# Editing a nanobody against a reactive intermediate/imine deaminase

The target is a reactive intermediate/imine deaminase from Paenibacillaceae.

Target sequence: MRKQIIVTDKAPKPSGAYAQAVKLGNMVYVSGTCPFDLETGSVLAPGDVAKQTAIVLDYMKEILEEAGSSLEHVVKVTAFLDDLDGFKAYNEVYSGYFEHEPPARSTVEIVKFPPGMTVEIECIAYMDEEETGH

Starting nanobody, numbered sequentially along its chain: QVQLVESGGGLVQAGGSLRLSCAASGFLIKDYVMAWYRQAPGKEREWVAAIEPSGDRPKYADSVKGRFTISRDNAKNTVYLQMNSLKPEDTAVYYCYVNIDKPYWGQGTQVTVSA

Predicted starting complex, target first:
């Protein structure tokens, strides 16, 4: 069994020695995903945790779909916030992406993000049985 | 149509103060995070400050923290940036910003800080 590196142009490119996601067996491991502009790499919607949560979760959806998974298949989320006082705004957006059968979740406050960045999210997901004929 | 009009820029000596205003039209700022950016000659535009709809939890770039204060007056549909203890390094065009369905920018106001 060998890991597969997942790459898509629909999410921020890695800036170092990591992949957007790694697939092994029926599991997908998605790196911390940040609210970066896909062309410039600049932080989008600075200071806006609600908007940045939506941007990040939309990028995670794209990465998961490229891997053959989906948001419905997420089993664990870890979210990093610049400030837990923003938890309510983050959580209201987050809840719209995981309305039924929500994944396990940890949310923590970190010491420092790039200027204007308020949220980064990683996840672990599974895939249904392998599709045949492709 | 969404418009942002900055004013209050000018020339000031180091250690001085200026207050910038951003008059918004075409939307109500009460529903959005409002922000200021700046761009110095030959540099990329950089984020300066942001303020939530409620006025809670204003956020600042490290370079301006403790010297600049962002505020809002939702009744006047206006955002402010109070700039104290100005340095020559603060010389830039200052832009008001909002992200609604996409980023919107004002035309900018020049701030020049002389040594």
């Amino acid at each position: 069994m060998r890991k597969q590196i997942i790459v898509t142009d629909k999410a921020p490119k890695p800036s170092g020695a990591y992949a957007q996601a790694v697939k092994l067996g029926n599991m997908v491991y998605v790196s911390g995903t940040c609210p970066f502009d896909l062309e410039t790499g600049s932080v989008l919607a600075p200071g806006d945790v609600a908007k940045q949560t939506a941007i990040v979760l939309d990028y995670m959806k794209e990465i998961l779909e490229e891997a053959g998974s989906s948001l419905e298949h997420v089993v664990k989320v870890t979210a990093f916030l610049d400030d837990l006082d923003g938890f309510k705004a983050y959580n209201e957006v987050y809840s719209g992406y995981f309305e039924h059968e929500p994944p396990a979740r940890s949310t923590v406050e970190i010491v420092k993000f790039p200027p204007g960045m308020t949220v980064e999210i990683e996840c672990i997901a599974y895939m249904d049985e392998e599709e045949t004929g492709h | 149509q969404v418009q942002l009009v900055e004013s209050g820029g000018g020339l000031v000596q180091a250690g001085g103060s200026l207050r910038l205003s951003c008059a918004a039209s075409g939307f109500l700022i009460k529903d959005y995070v409002m922000a200021w950016y700046r761009q110095a000659p030959g540099k990329e535009r950089e984020w300066v400050a942001a303020i939530e709809p409620s006025g809670d939890r204003p956020k600042y770039a490290d370079s301006v923290k403790g010297r600049f204060t962002i505020s809002r007056d939702n009744a006047k549909n206006t955002v402010y940036l109070q700039m104290n203890s100005l340095k020559p390094e603060d010389t830039a065009v200052y832009y008001c910003y909002v992200n609604i369905d996409k980023p919107y920018w004002g035309q900018g106001t020049q701030v020049t800080v002389s040594a």

All structures and binding outcomes described here are predicted by computation, and none is measured in a laboratory.

## 1. Mutant N99V, I100D

In CDR3 of the starting nanobody, N99 rests against target A45 and K51, and the I100 backbone hydrogen-bonds to that lysine. If the binder acquires N99V and I100D, the complex is predicted to be less stable. V99 keeps the same neighbours, but D100 makes no lasting contact, so an unreplaced hydrogen bond may be the cost. The starting design remains the current lead.

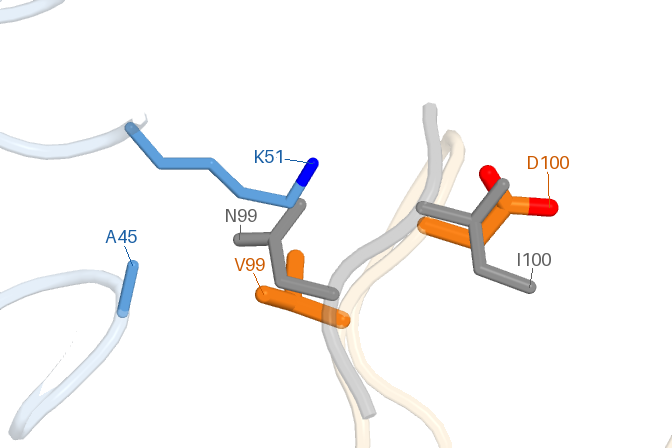
N99V and I100D beside target A45 and K51, with old side chains in gray, new ones in orange and target residues in blue. Each close-up shows one of several predicted models, with close polar atoms joined by dashes; the text follows the consensus of the predictions, so the two can differ.

## 2. Mutant E52S, R57H

In CDR2, E52 grazes target G47, while R57 lies against target D85 and hydrogen-bonds to its backbone. With E52S and R57H, predicted affinity is greatly diminished versus the current lead. The mutant has no reliable bound structure, leaving the cause unclear, and neither edit is kept.

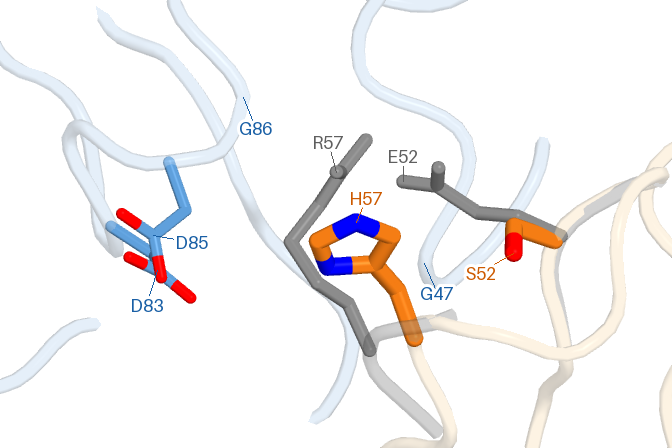
R57H and E52S overlaid on the earlier pose, near target G47, D83 and D85.

## 3. Mutant N99D, I100Y

N99D replaces the asparagine beside target A45 and K51, and I100Y enlarges the residue whose backbone bonds to K51. What the pair is predicted to do to binding is weaken it. D99 gains a salt bridge and a backbone hydrogen bond to K51, which Y100 only brushes. The charge pair may not repay the cost of stripping water from aspartate, or tyrosine may fit poorly. Both edits are dropped.

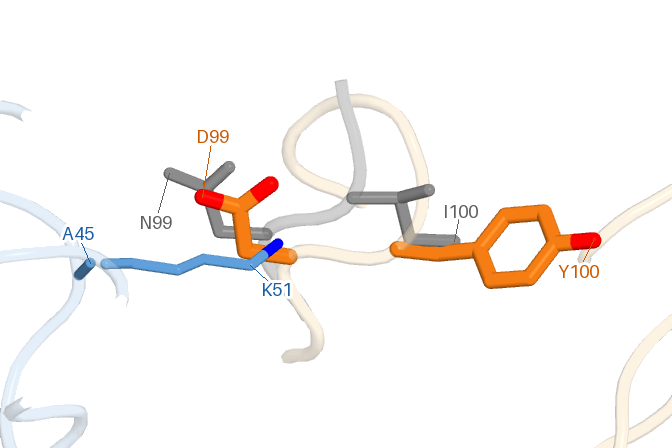
N99D and I100Y beside target A45 and K51.

## 4. Mutant V33M, A50V, R57Y

Binder V33, in CDR1, sits against target D48, A50 lightly touches target P46 and G47, and R57 meets target D85. In essence, V33M, A50V and R57Y sharply reduce modelled binding. No dependable complex emerges, though larger side chains at 33 and 50 could crowd the target loop. The current lead stands.

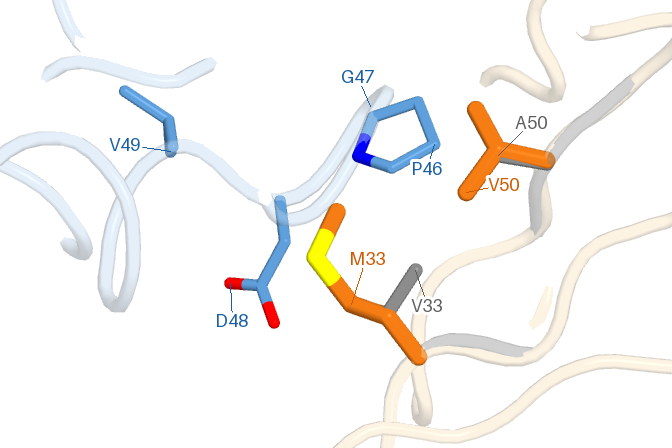
V33M and A50V overlaid on the earlier pose, near target P46, G47 and D48.

## 5. Mutant Y97E, I100F

In CDR3, Y97 leans on target P46, and I100 bonds through its backbone to target K51. The computed effect of Y97E and I100F on binding is highly detrimental. F100 preserves the hydrogen bond and binder R57 picks up target D83, but E97 loses touch with the target. Removing an aromatic ring from the proline is the likelier cause, and both edits are discarded.

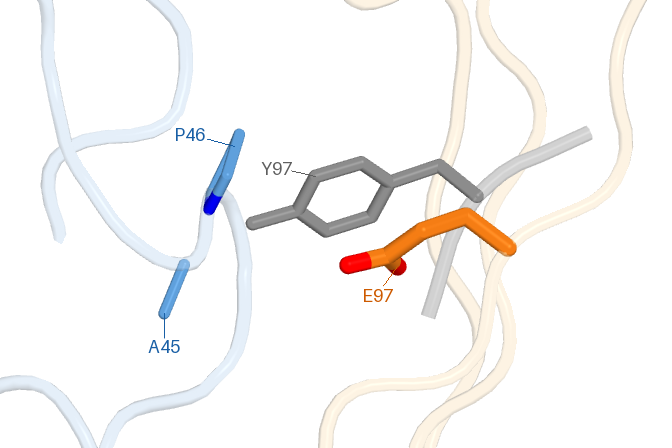
Y97E beside target A45 and P46.

## 6. Mutant V33P, R57E

Binder V33 contacts target D48, and R57 contacts target D85. Assuming the binder takes on V33P and R57E, the complex is expected to be far less stable. Its geometry is uncertain, but proline may distort CDR1, and glutamate may be repelled by nearby target aspartates. Neither edit advances.

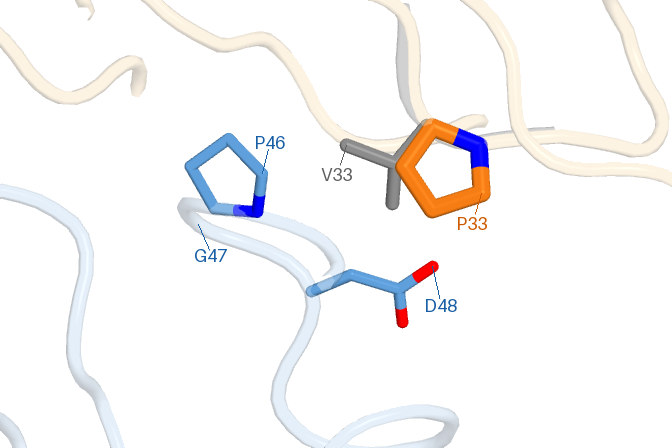
V33P overlaid on the earlier pose, near target P46, G47 and D48.

## 7. Mutant V33N, R57K, N99D

These edits alter the binder's contacts with target D48 (from V33), D85 (from R57), and A45 and K51 (from N99). Predicted affinity falls far below that of the current lead. Yet N33 still touches D48, K57 forms salt bridges with target D83 and D85, and D99 forms one with K51. The contacts do not explain the loss, although exposed charge pairs often contribute little. The edits are set aside.

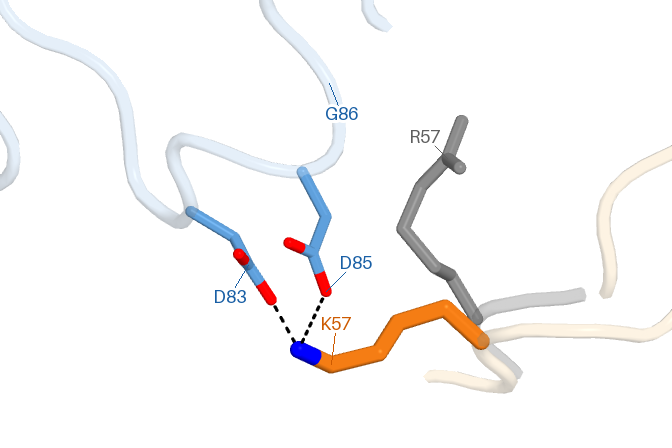
R57K beside target D83, D85 and G86.

## 8. Mutant Y32N, R57S, N99Y

Y32, in CDR1, has no persistent partner, R57 engages target D85, and N99 touches target A45 and K51. What Y32N, R57S and N99Y do to predicted binding is strengthen it, making this mutant the current lead.

Y99 spreads across target L44, A45, K51 and I55, and its backbone takes over the hydrogen bond to K51 from binder I100. N32 also hydrogen-bonds to K51, while S57 makes no steady contact. Covering nonpolar surface with the tyrosine ring plausibly outweighs the lost arginine contacts, though no edit is tested alone.

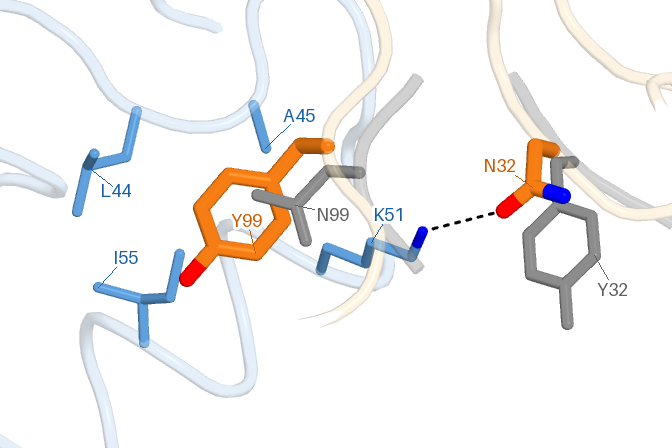
N99Y and Y32N beside target L44, A45, K51 and I55.

## 9. Mutant A50N, K59A, Y99L

Binder A50 skims target P46 and G47, K59 in CDR2 forms a salt bridge with target D82, and Y99 covers the patch around target L44 and I55. Put simply, A50N, K59A and Y99L greatly reduce predicted binding. The mutant cannot be placed reliably, but losing both the salt bridge and the ring is a reasonable explanation. The current lead is unchanged.

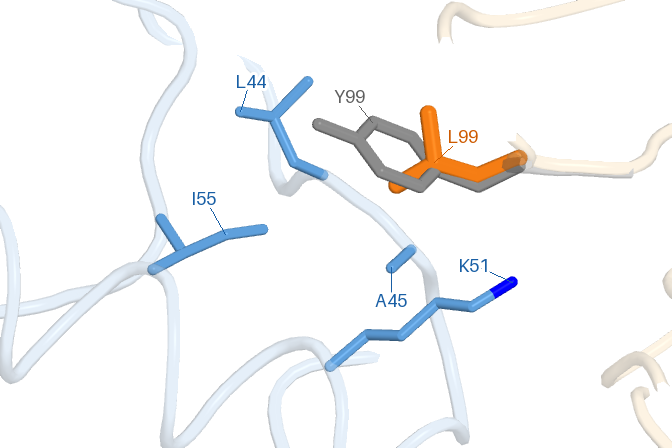
Y99L overlaid on the earlier pose, near target L44, A45, K51 and I55.

## 10. Mutant N32Y, V33L, Y99D

Binder N32 hydrogen-bonds to target K51, V33 meets target D48, and Y99 reaches target L44 and I55. The modelled effect of N32Y, V33L and Y99D is strongly unfavorable, so none is retained. No trustworthy pose results. Aspartate at 99 again accompanies a loss, perhaps because it cannot cover the nonpolar patch.

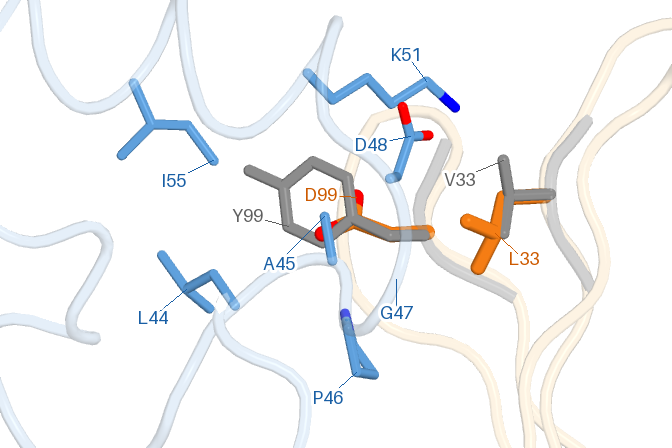
Y99D and V33L overlaid on the earlier pose, near target L44, D48, K51 and I55.

## 11. Mutant A35V, A50L, Y99S

Binder A35 and A50 both sit just within reach of target P46, while Y99 spans target L44, A45, K51 and I55. Given A35V, A50L and Y99S, the complex is predicted to be much less stable. The new contacts are unresolved. Added bulk may squeeze the proline while serine leaves the patch bare, and all three edits are dropped.

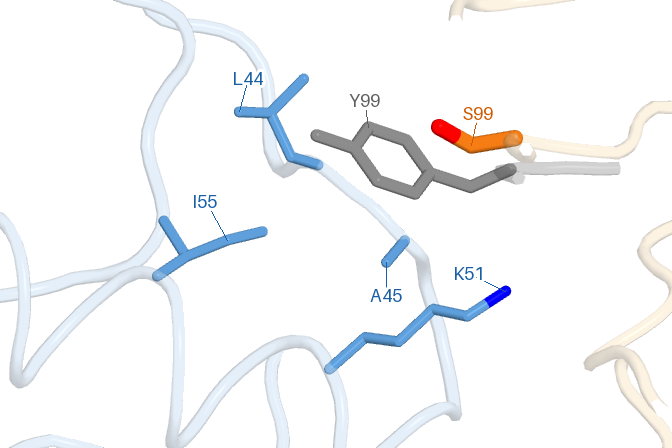
Y99S overlaid on the earlier pose, near target L44, A45, K51 and I55.

## 12. Mutant N32G, V33K, A50G

Binder N32 bonds to target K51, V33 adjoins target D48, and A50 grazes target P46 and G47. With N32G, V33K and A50G, computed affinity is severely diminished, and the current lead stays. Lysine could in principle pair with D48, but no reliable structure supports this. The glycines may also loosen the binder's backbone.

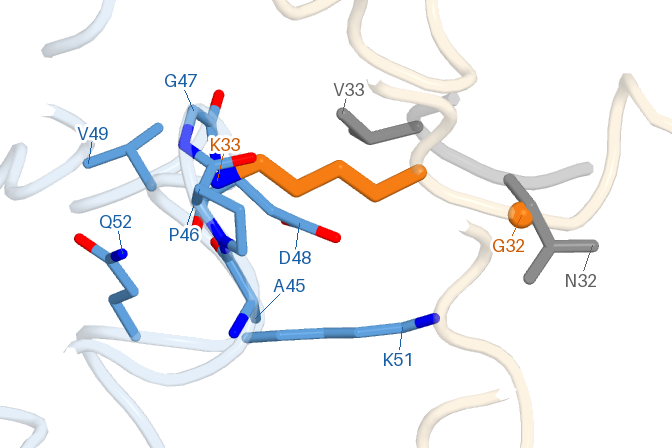
V33K and N32G overlaid on the earlier pose, near target G47, D48 and K51.

## 13. Mutant Y97W, Y99G

In the current lead, Y97 lies against target P46 and hydrogen-bonds to the target A45 backbone, while Y99 covers the adjacent patch. What Y97W and Y99G are expected to do to binding is weaken it greatly. The bound arrangement is uncertain, but tryptophan lacks the hydroxyl and glycine offers no side chain, so either could be responsible. Neither is kept.

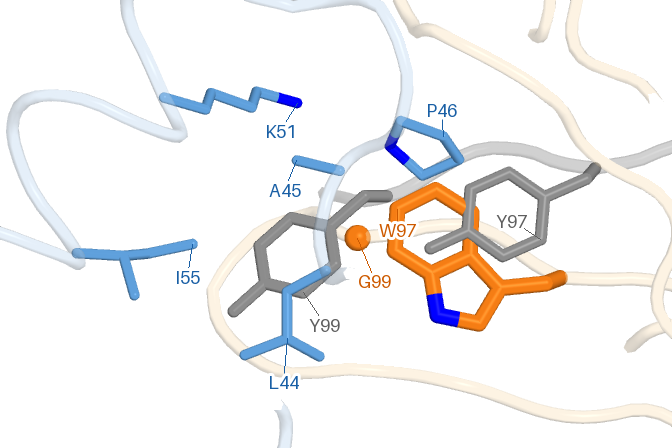
Y99G and Y97W beside target L44, A45, P46, K51 and I55.

## 14. Mutant E52D, I100L

Binder E52 makes only glancing contact with target G47, as I100 now does with target K51. In short, E52D and I100L boost predicted binding, and both pass into the current lead. D52 has no steady partner and L100 still only brushes K51, so direct contacts do not account for the gain.

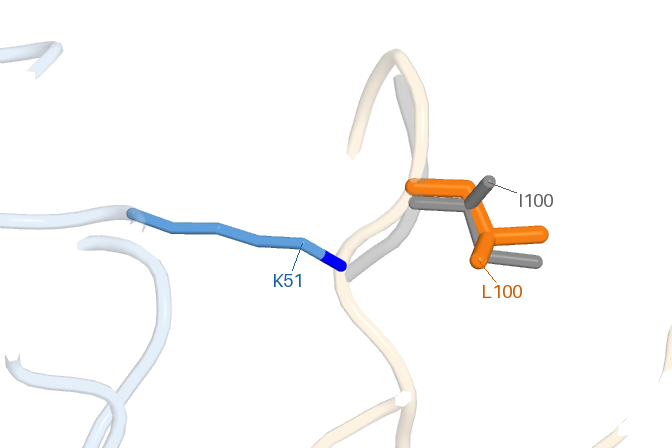
I100L beside target K51.

## 15. Mutant V33T, Y97F

V33T adds a hydroxyl beside target D48, while Y97F removes one from the ring that touches target P46 and bonds to the A45 backbone. The predicted effect on binding is highly detrimental, and the current lead holds. No convincing pose is found despite the similar shapes. The tyrosine's hydrogen bond, a nonpolar residue at 33, or both may matter.

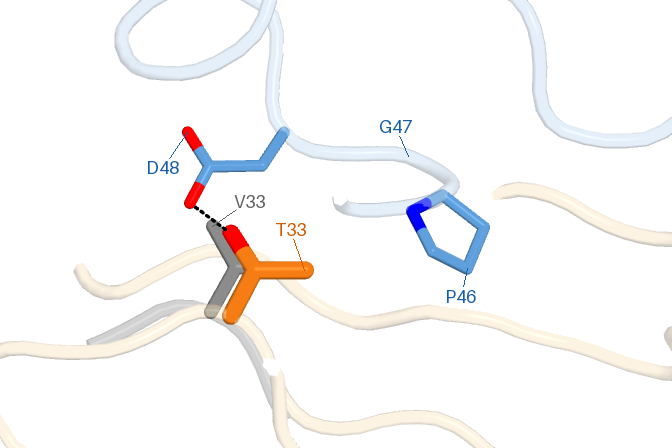
V33T beside target P46, G47 and D48.

## 16. Mutant K59Q, Y97F, L100D

Binder K59 touches target G47 and pairs with target D82, Y97 holds target A45 and P46, and L100 skims target K51. Should the binder acquire K59Q, Y97F and L100D, the modelled complex is far less stable. Its contacts cannot be assigned, but losing the lysine's charge and the tyrosine's hydroxyl probably removes polar anchors. The edits are not adopted.

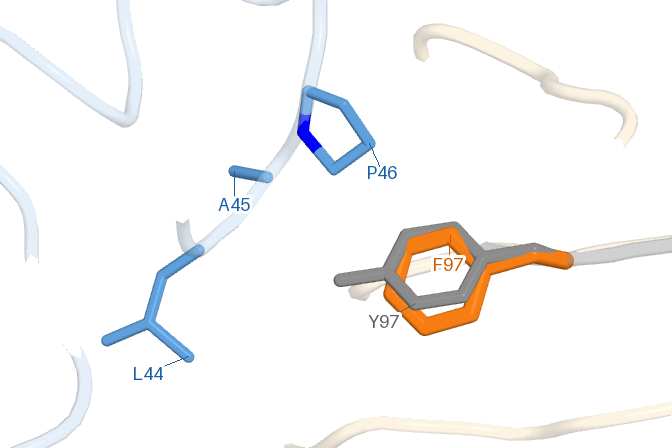
Y97F overlaid on the earlier pose, near target L44, A45 and P46.

## 17. Mutant L28T, I29F, P58A

L28 and I29 in CDR1 and P58 in CDR2 have no sustained contact with the target. With L28T, I29F and P58A, predicted affinity improves over the current lead, which this mutant replaces. The new residues make no steady contact either. An indirect effect on loop shape is possible, but the contacts offer no explanation.

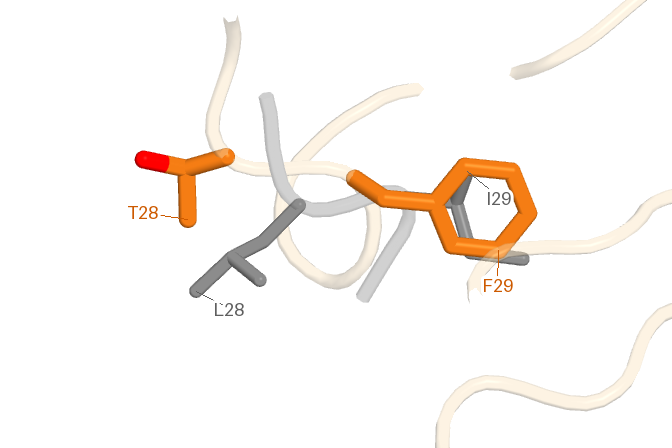
L28T and I29F, with no target residue close enough to be drawn.

## 18. Mutant Y97V, Y99I, L100R

Binder Y97 engages target A45 and P46, Y99 covers target L44, A45 and I55 while bonding to K51, and L100 grazes that lysine. What Y97V, Y99I and L100R do to computed binding is weaken it sharply. No pose is dependable. The smaller side chains probably cannot replace the rings, and arginine may repel K51, so the edits are discarded.

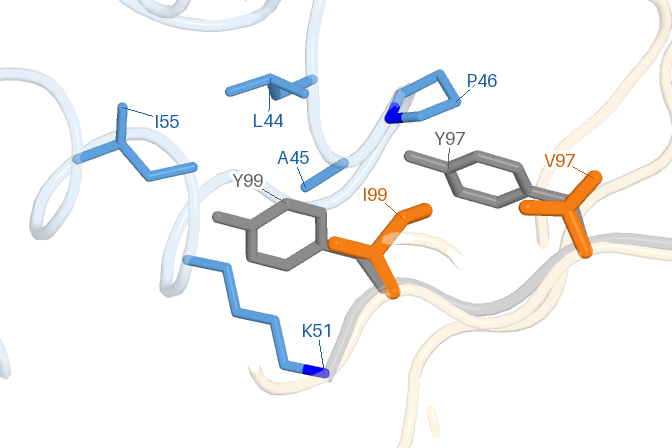
Y99I and Y97V overlaid on the earlier pose, near target L44, A45, P46, K51 and I55.

## The final design and what the predictions favor

The best design is mutant 17, which carries L28T, I29F, Y32N, E52D, R57S, P58A, N99Y and I100L. It is predicted to bind far better than the starting nanobody, and its interface is modelled with confidence.

Final sequence: QVQLVESGGGLVQAGGSLRLSCAASGFTFKDNVMAWYRQAPGKEREWVAAIDPSGDSAKYADSVKGRFTISRDNAKNTVYLQMNSLKPEDTAVYYCYVYLDKPYWGQGTQVTVSA

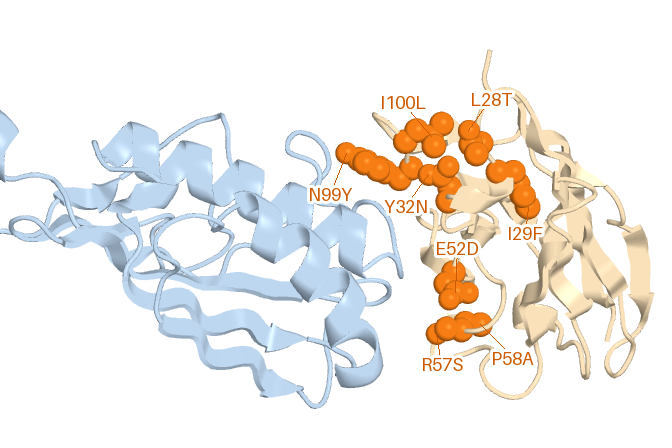
The whole final complex, with the target in pale blue, the binder in pale orange and side chains that differ from the start as orange spheres.

The predictions favor a binder that surrounds target P46 with aromatic rings. Y97 does so while hydrogen-bonding to the target A45 backbone, joined by the unedited framework residues Y37 and W47, the latter also reaching target P115 and G116. Tyrosine is favored at 99 as well, where it covers target L44, A45 and I55, with binder P103 also resting on L44.

Around this core, the preferred design hydrogen-bonds to target K51 through N32 and the Y99 backbone, and sets the small, nonpolar V33 against target D48. Salt bridges join binder K59 to target D82 and binder D62 to target K112. Arginine at 57 appears dispensable, at least alongside N32 and Y99.

The predictions disfavor mutants that replace V33, A50, K59, Y97 or Y99, or that put a charged or aromatic side chain at 100, and added salt bridges do not ensure a gain. Because the edits come in groups, each preference is an inference. Together they point to keeping the tyrosines on the target's L44 to P46 stretch, small side chains beside them, and the existing charge pairs intact.